# Substitutions in an antibody Fv directed at a clostridial DGC domain protein

## The starting design

The starting design was an antibody Fv, composed of heavy-chain (HC) and light-chain (LC) variable domains, that sat against helices and adjoining loops of a DGC domain protein from Clostridia. Nothing was measured experimentally: all structures and effects on binding were computational predictions.

Target sequence: MFENNKSVLCLVTCPGGSNVSLLAYKAATLLEKEGNGKFVRLGGEQFKEKDLKRLADAAKYAKQWVLIEGCIKGCGKKVLDGAGIEVDKHFLVTSLGIERENKIDYTDEELEQVLTAIKAMLD

Starting design: VH: EVQLVQSGAEVKKPGSSVKVSCKASGGTFSSLLTSWVRQAPGQGLEWMGGIIRVLGKTNYAQKFQGRVTITADESTSTAYMELSSLRSEDTAVYYCARLDSSLESVMIWGQGTLVTVSS VL: NFMLTQPHSVSESPGKTVTISCTRSSGSISNNNIYWYQQRPGSAPTTVIYRNDDRPSGVPDRFSGSIDSSSNSASLTISGLKTEDEADYYCQSIRLLSVIEVFGGGTKLTVL

This is the structural model for those sequences.
Amino acid sequence: MFENNKSVLCLVTCPGGSNVSLLAYKAATLLEKEGNGKFVRLGGEQFKEKDLKRLADAAKYAKQWVLIEGCIKGCGKKVLDGAGIEVDKHFLVTSLGIERENKIDYTDEELEQVLTAIKAMLD
Amino acid sequence: EVQLVQSGAEVKKPGSSVKVSCKASGGTFSSLLTSWVRQAPGQGLEWMGGIIRVLGKTNYAQKFQGRVTITADESTSTAYMELSSLRSEDTAVYYCARLDSSLESVMIWGQGTLVTVSS
Amino acid sequence: NFMLTQPHSVSESPGKTVTISCTRSSGSISNNNIYWYQQRPGSAPTTVIYRNDDRPSGVPDRFSGSIDSSSNSASLTISGLKTEDEADYYCQSIRLLSVIEVFGGGTKLTVL
């Protein structure tokens, strides 16, 4: 099924080494796969030239910018601010009460919580 | 450690042009932005323009549009600013500043180049 | 399209705390990263705060930056003032995709 309006919604996250950053990344991936927007992948904590190019290319089509981060210490907000991109919606995984841990694991229940919350925010 | 070294001071006549260079020492690195900023005696910092090489994009402050040209040579890690049709009020210290592509994104400033425009 | 307004001068005694404001005239202060520069007489500017509240290596932790959305301003706060902090201070907003940079007018800090 083709979803025209959702293709102009850009989802942005920065990957990291915590459970909450992995949840954010996985959620953005699944939302794109389901047709809820385009996931603009940033290359990590270091902002690189290719990240700026990706943002510039997406800015040609984006109507709305949705920033999905693990916690308040995420790098994504500062990357978008530096580019001059106004964030329309900002979601923190920790806002659901999921504690940040330095591990690469999370539960299916946590992921479903995150996806449900983001979809509700997008409505 | 990256340092920006600018070309030396210049004395120019009204109506002429000046081209100031700004070389990054310590090898090549990704640059998000190279900016040119001037400061007239006793005055604040005045933005002239900037270049983002990776986007192929240059922009100038409206005050300098048509008189300023900013370029970069990646092979030498050097940026240039050329200001034409010089007038006495163009007497200032001209700075380059670079914002590298790391997440730290610290602005690094050159030492400044004094350009004096007098008859 | 917007201006960044700083007080012309501020002063405070050694050991005290001073805050220098940087107010954005239109649009939100939260939509761009704010940089702060120190310029001593006869010297080039140096960065004391980048990306709102980050400190470069070598800048003392008595320098801090903040953003206040309600007043639409950024602030540079210097605690434990020392006489060597006497300088001009500039804020800057950078917008990379459009290559737009805006400087504040500068603030002269006097340490009495």

Residues were numbered sequentially along each chain, and those without an HC or LC prefix belong to the target.

HC L32 lay against F47, while CDR-H2 covered the helical stretch around L52, K53 and A56. From CDR-L3, LC L96 and LC L97 reached the same largely nonpolar surface and formed main-chain hydrogen bonds at G82 and A83. CDR-L2 supplied a charged contact, with LC D53 and LC D54 both salt-bridged to K78. Each trial was made from, and compared with, the best design so far, termed the reference.

## Trial 1: HC L55I and LC D53S

The variant combining HC L55I with LC D53S ranked worse than the starting design. The isoleucine still met L52 and A56 but missed K53, which leucine had reached. The serine could not maintain the salt bridge to K78, and the backbone hydrogen bond from LC R51 to that lysine also disappeared. Either substitution could have been responsible.

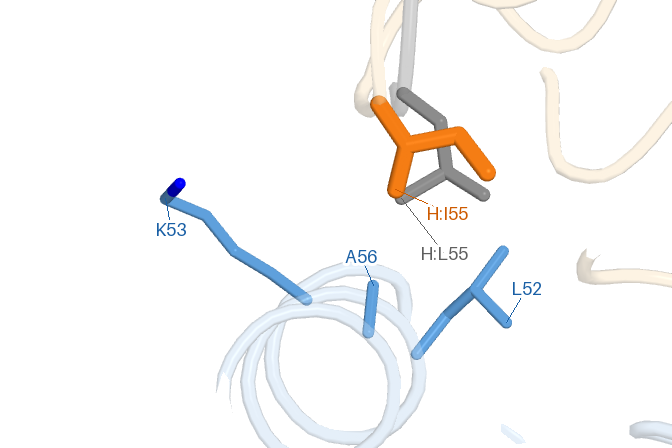
HC L55I beside L52, K53 and A56, with the old side chain gray, the new one orange and target residues blue. In every panel, a dashed line is a polar contact in that particular model; the text goes by what most predictions agree on, which may be fewer bonds.

## Trial 2: HC S105N

HC S105N, in CDR-H3, was predicted to boost binding. Serine had made no lasting contact, whereas asparagine rested against Q46 and F47 and hydrogen-bonded to the F47 backbone. LC N33 also gained contact with G82. The longer amide side chain probably spanned a gap to the target loop that serine could not. This variant became the reference.

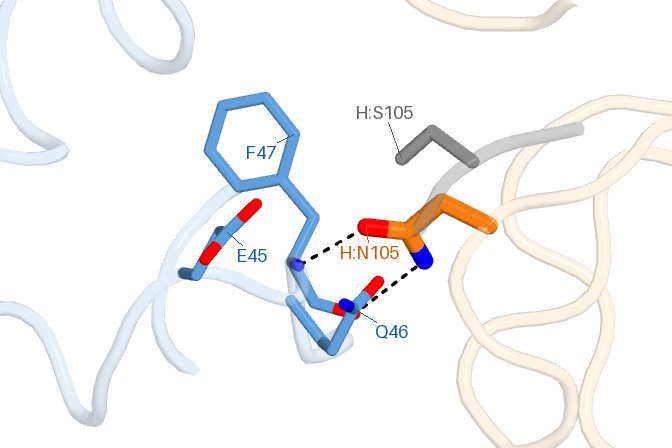
HC S105N with target residues E45, Q46 and F47.

## Trial 3: LC L96W

LC L96W was predicted to be tolerated, without benefit. Tryptophan preserved the leucine's contacts with F47, L52 and G82 and extended to target L55 and A83. Nearby HC contacts grew, but LC L97 lost L52 and LC S30 lost its hydrogen bond to K77. The larger ring appeared to redistribute contacts for no net gain, and leucine was retained.

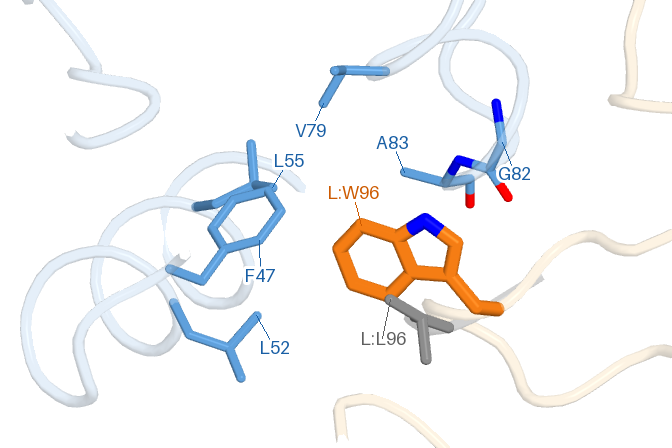
LC L96W among target residues F47, L52, L55, V79, G82 and A83.

## Trial 4: HC E104F

With HC E104F, the Fv was predicted to bind more weakly. The CDR-H3 glutamate had only grazed Q46, and phenylalanine found no stable partner. So small a change in contacts did not explain the result, and the reference stood.

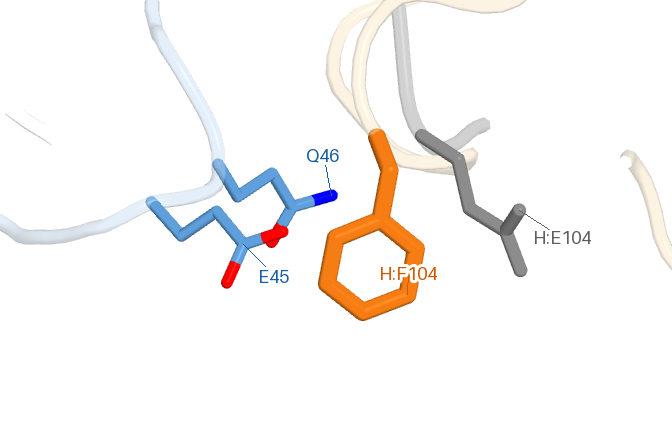
HC E104F near target residues E45 and Q46.

## Trial 5: HC L55R and LC I94L

Together, HC L55R and LC I94L were predicted to be damaging. Arginine gave up the leucine's packing against L52, K53 and A56 and placed a positive charge near K60. LC position 94 stayed at the margin of D81 and G82 with either side chain. Lost packing and charge repulsion at HC position 55 were the likelier causes, although the substitutions were not tested separately. Neither was kept.

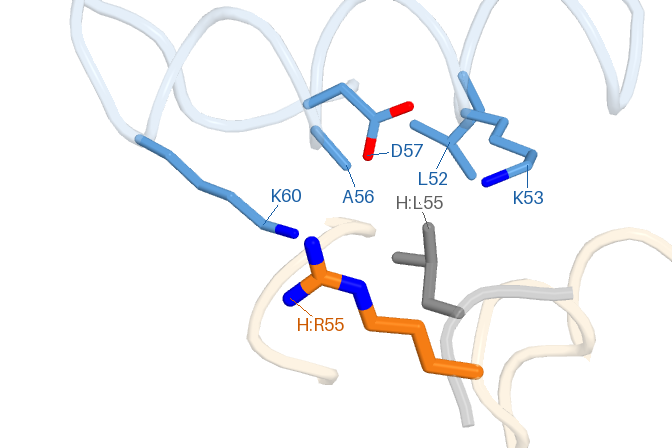
HC L55R with target residues L52, K53, A56, D57 and K60.

## Trial 6: LC R95S and LC L97K

Introducing LC R95S and LC L97K into CDR-L3 gave a variant that ranked far worse and was discarded. It could not be placed reliably on the target, so its contacts were unknown. In the reference, LC R95 lay against G84 and LC L97 nestled among L52, A56, A83 and I85. Burying a charged lysine in those nonpolar surroundings would plausibly be costly, though the serine may have contributed.

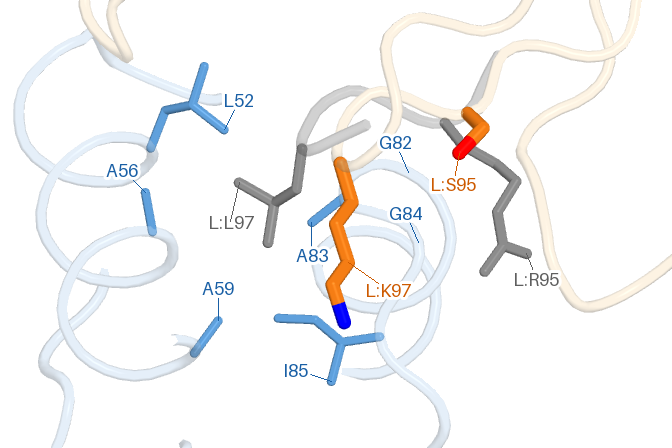
LC L97K and LC R95S overlaid on the reference pose, near target residues including L52, A56, A83, G84 and I85.

## Trial 7: HC G56D and LC N32L

The pairing of HC G56D with LC N32L was predicted to be advantageous. HC position 56, in CDR-H2, made no persistent contact before or after, and LC position 32, in CDR-L1, only brushed D81 throughout. Elsewhere, HC L55 lost contact with A56. The contacts neither accounted for the gain nor assigned it to one substitution. Both were carried forward.

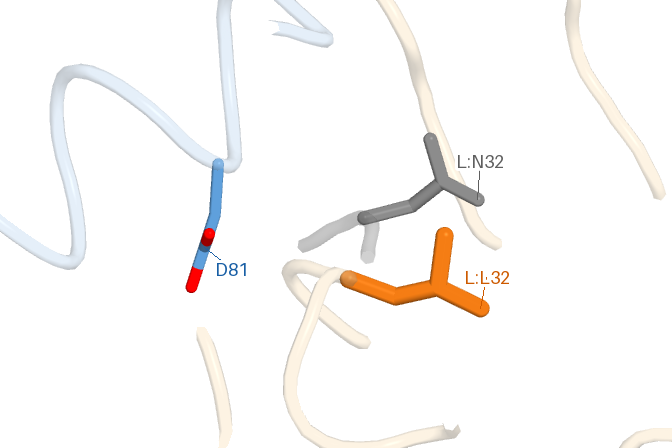
LC N32L next to target residue D81.

## Trial 8: HC N105H

HC N105H left the ranking essentially unchanged. Histidine kept the packing and hydrogen bond with F47, though not the contact with Q46. HC L55 regained A56, while HC L32 and LC L96 lost F47. Either polar side chain seemed able to reach the target backbone, and asparagine remained in the reference.

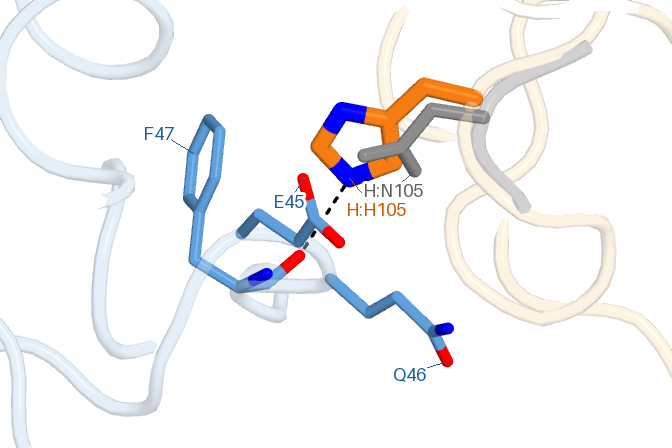
HC N105H with target residues E45, Q46 and F47.

## Trial 9: HC E104Y and LC S30Q

HC E104Y and LC S30Q were jointly predicted to be tolerated, but were not adopted. LC position 30 bonded to K77 through its backbone, which presumably made its side chain less important. Tyrosine made no sustained contact, LC N31 gained a hydrogen bond to E86, and LC R51 lost one to E45. The contacts did not establish why this variant escaped the penalty seen with HC E104F.

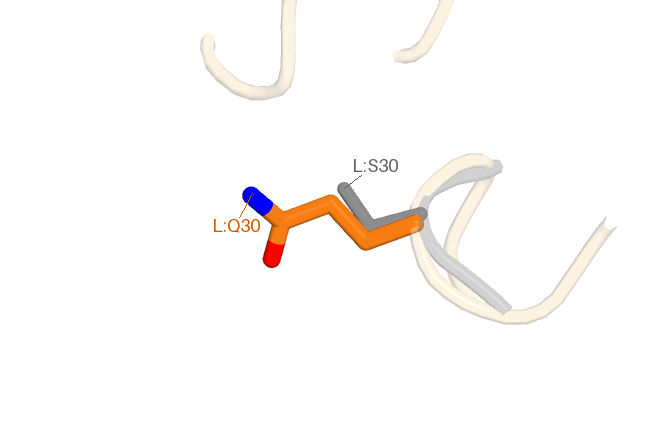
LC S30Q, with no target residue near enough to be shown.

## Trial 10: HC N105S and LC L97G

Reverting HC position 105 through N105S, alongside LC L97G, was predicted to diminish binding greatly. Serine surrendered the contacts with Q46 and F47 acquired in trial 2. Glycine preserved the main-chain hydrogen bond with A83 but had no side chain to fill the space among L52, A56, A83 and I85. Both losses probably mattered, in unknown proportions, and the reference was unchanged.

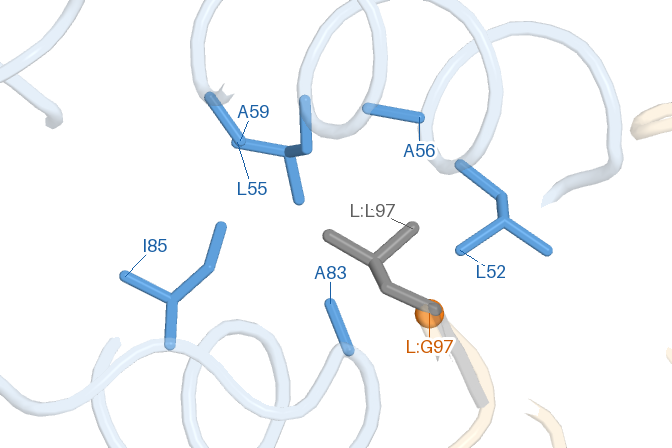
LC L97G facing target residues L52, L55, A56, A59, A83 and I85.

## Trial 11: HC L103Q and LC R95T

The Fv bearing HC L103Q and LC R95T was predicted to bind more tightly and became the reference. Glutamine lightly touched Q46 and K48, where leucine had made no regular contact, and threonine only skimmed G82, A83 and G84 in place of the arginine's packing on G84. The clearer gains lay elsewhere: HC L32 met K48 and L52, and the HC S102 backbone hydrogen-bonded to K48. The benefit may therefore have come indirectly, through the seating of the loops, and could not be credited to either substitution alone.

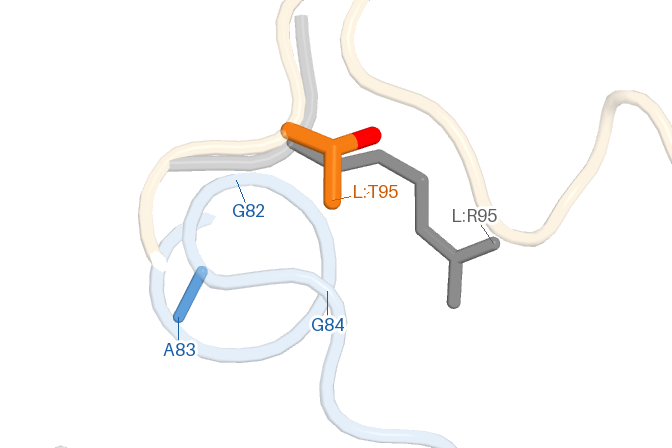
LC R95T beside target residues G82, A83 and G84.

## Trial 12: LC S30G and LC D54E

LC S30G with LC D54E ranked about level with the reference, which was retained. The backbone bond to K77 survived removal of the serine side chain, consistent with trial 9. Glutamate maintained the salt bridge to K78, although it approached the similarly charged E45, and LC N33 lost contact with G82.

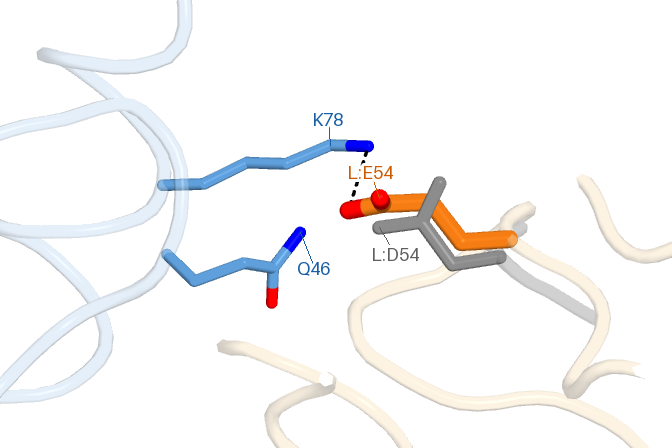
LC D54E with target residues Q46 and K78.

## Trial 13: LC R51Q and LC D53Y

The CDR-L2 substitutions LC R51Q and LC D53Y ranked worse and were dropped. Glutamine still lay against K78, but the arginine's hydrogen bonds to E45 and K78 were gone. Tyrosine replaced a salt bridge with no consistent contact, and HC L32 lost L52. As in trial 1, a poorer ranking accompanied a thinner polar network around K78, although neither trial isolated LC D53.

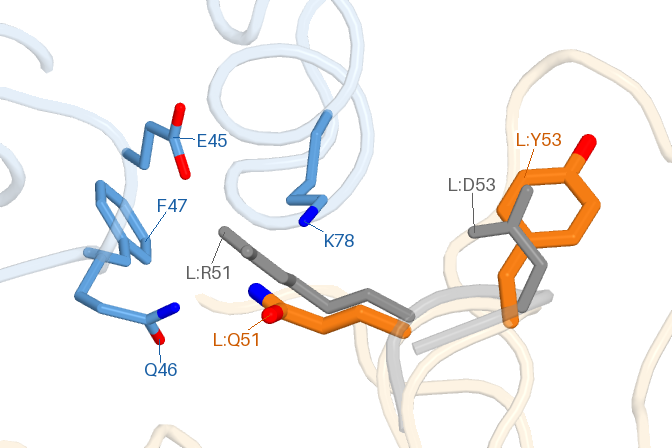
LC R51Q and LC D53Y with target residues E45, Q46, F47 and K78.

## Trial 14: HC S102D and LC D54E

Combining HC S102D with LC D54E was predicted to be neutral, and neither was kept. The hydrogen bond from HC position 102 to K48 persisted, as expected for a backbone interaction, and glutamate again paired with K78. A new hydrogen bond from HC S30 to E49 may have offset the loss of LC N33 packing against D81 and G82.

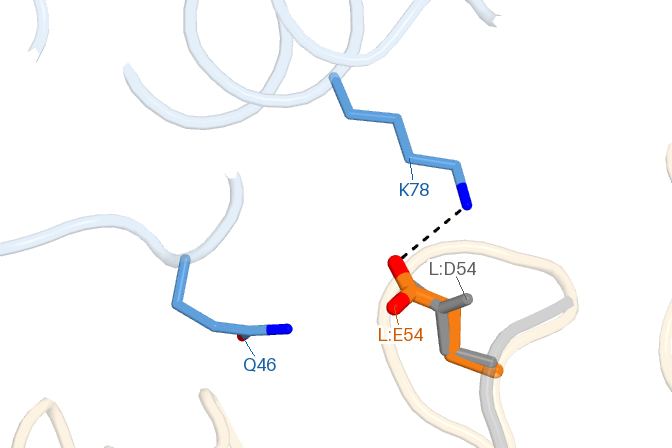
LC D54E near target residues Q46 and K78.

## The resulting design and the target's preferences

The best design was the variant from trial 11, which ranked far better than the start and had a confidently predicted interface. It carried HC G56D, HC L103Q, HC S105N, LC N32L and LC R95T.

Final design: VH: EVQLVQSGAEVKKPGSSVKVSCKASGGTFSSLLTSWVRQAPGQGLEWMGGIIRVLDKTNYAQKFQGRVTITADESTSTAYMELSSLRSEDTAVYYCARLDSSQENVMIWGQGTLVTVSS VL: NFMLTQPHSVSESPGKTVTISCTRSSGSISNLNIYWYQQRPGSAPTTVIYRNDDRPSGVPDRFSGSIDSSSNSASLTISGLKTEDEADYYCQSITLLSVIEVFGGGTKLTVL

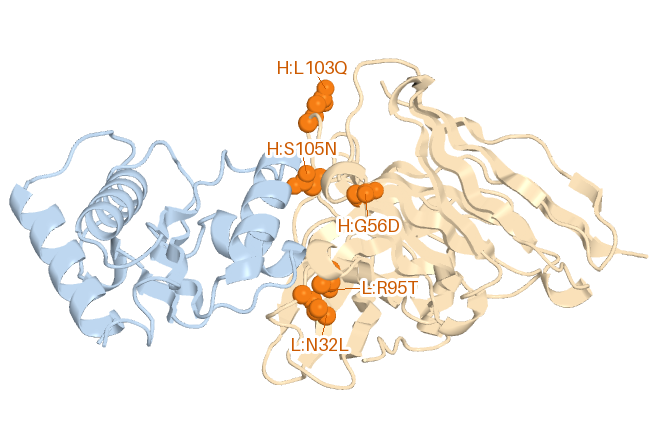
The final complex, with the target pale blue, the Fv pale orange and side chains that differ from the start as orange spheres.

The predictions favored nonpolar side chains over the surface formed by F47, L52, A56, A83 and I85. Leucine suited HC position 55 and LC position 97, and either leucine or tryptophan suited LC position 96, with the unvaried HC L32 and HC I52 completing the cover. Beside this patch, they favored a polar side chain at HC position 105 long enough to reach the F47 backbone, either asparagine or histidine. Around K78, they favored keeping LC R51, LC D53 and an acidic residue at LC position 54. LC position 30 and HC position 102, which bonded through their backbones, accepted each replacement tried.

The predictions argued against phenylalanine at HC position 104 and, on the less direct evidence of paired substitutions, against lysine or glycine at LC position 97, arginine or isoleucine at HC position 55, and removal of the charged CDR-L2 residues surrounding K78.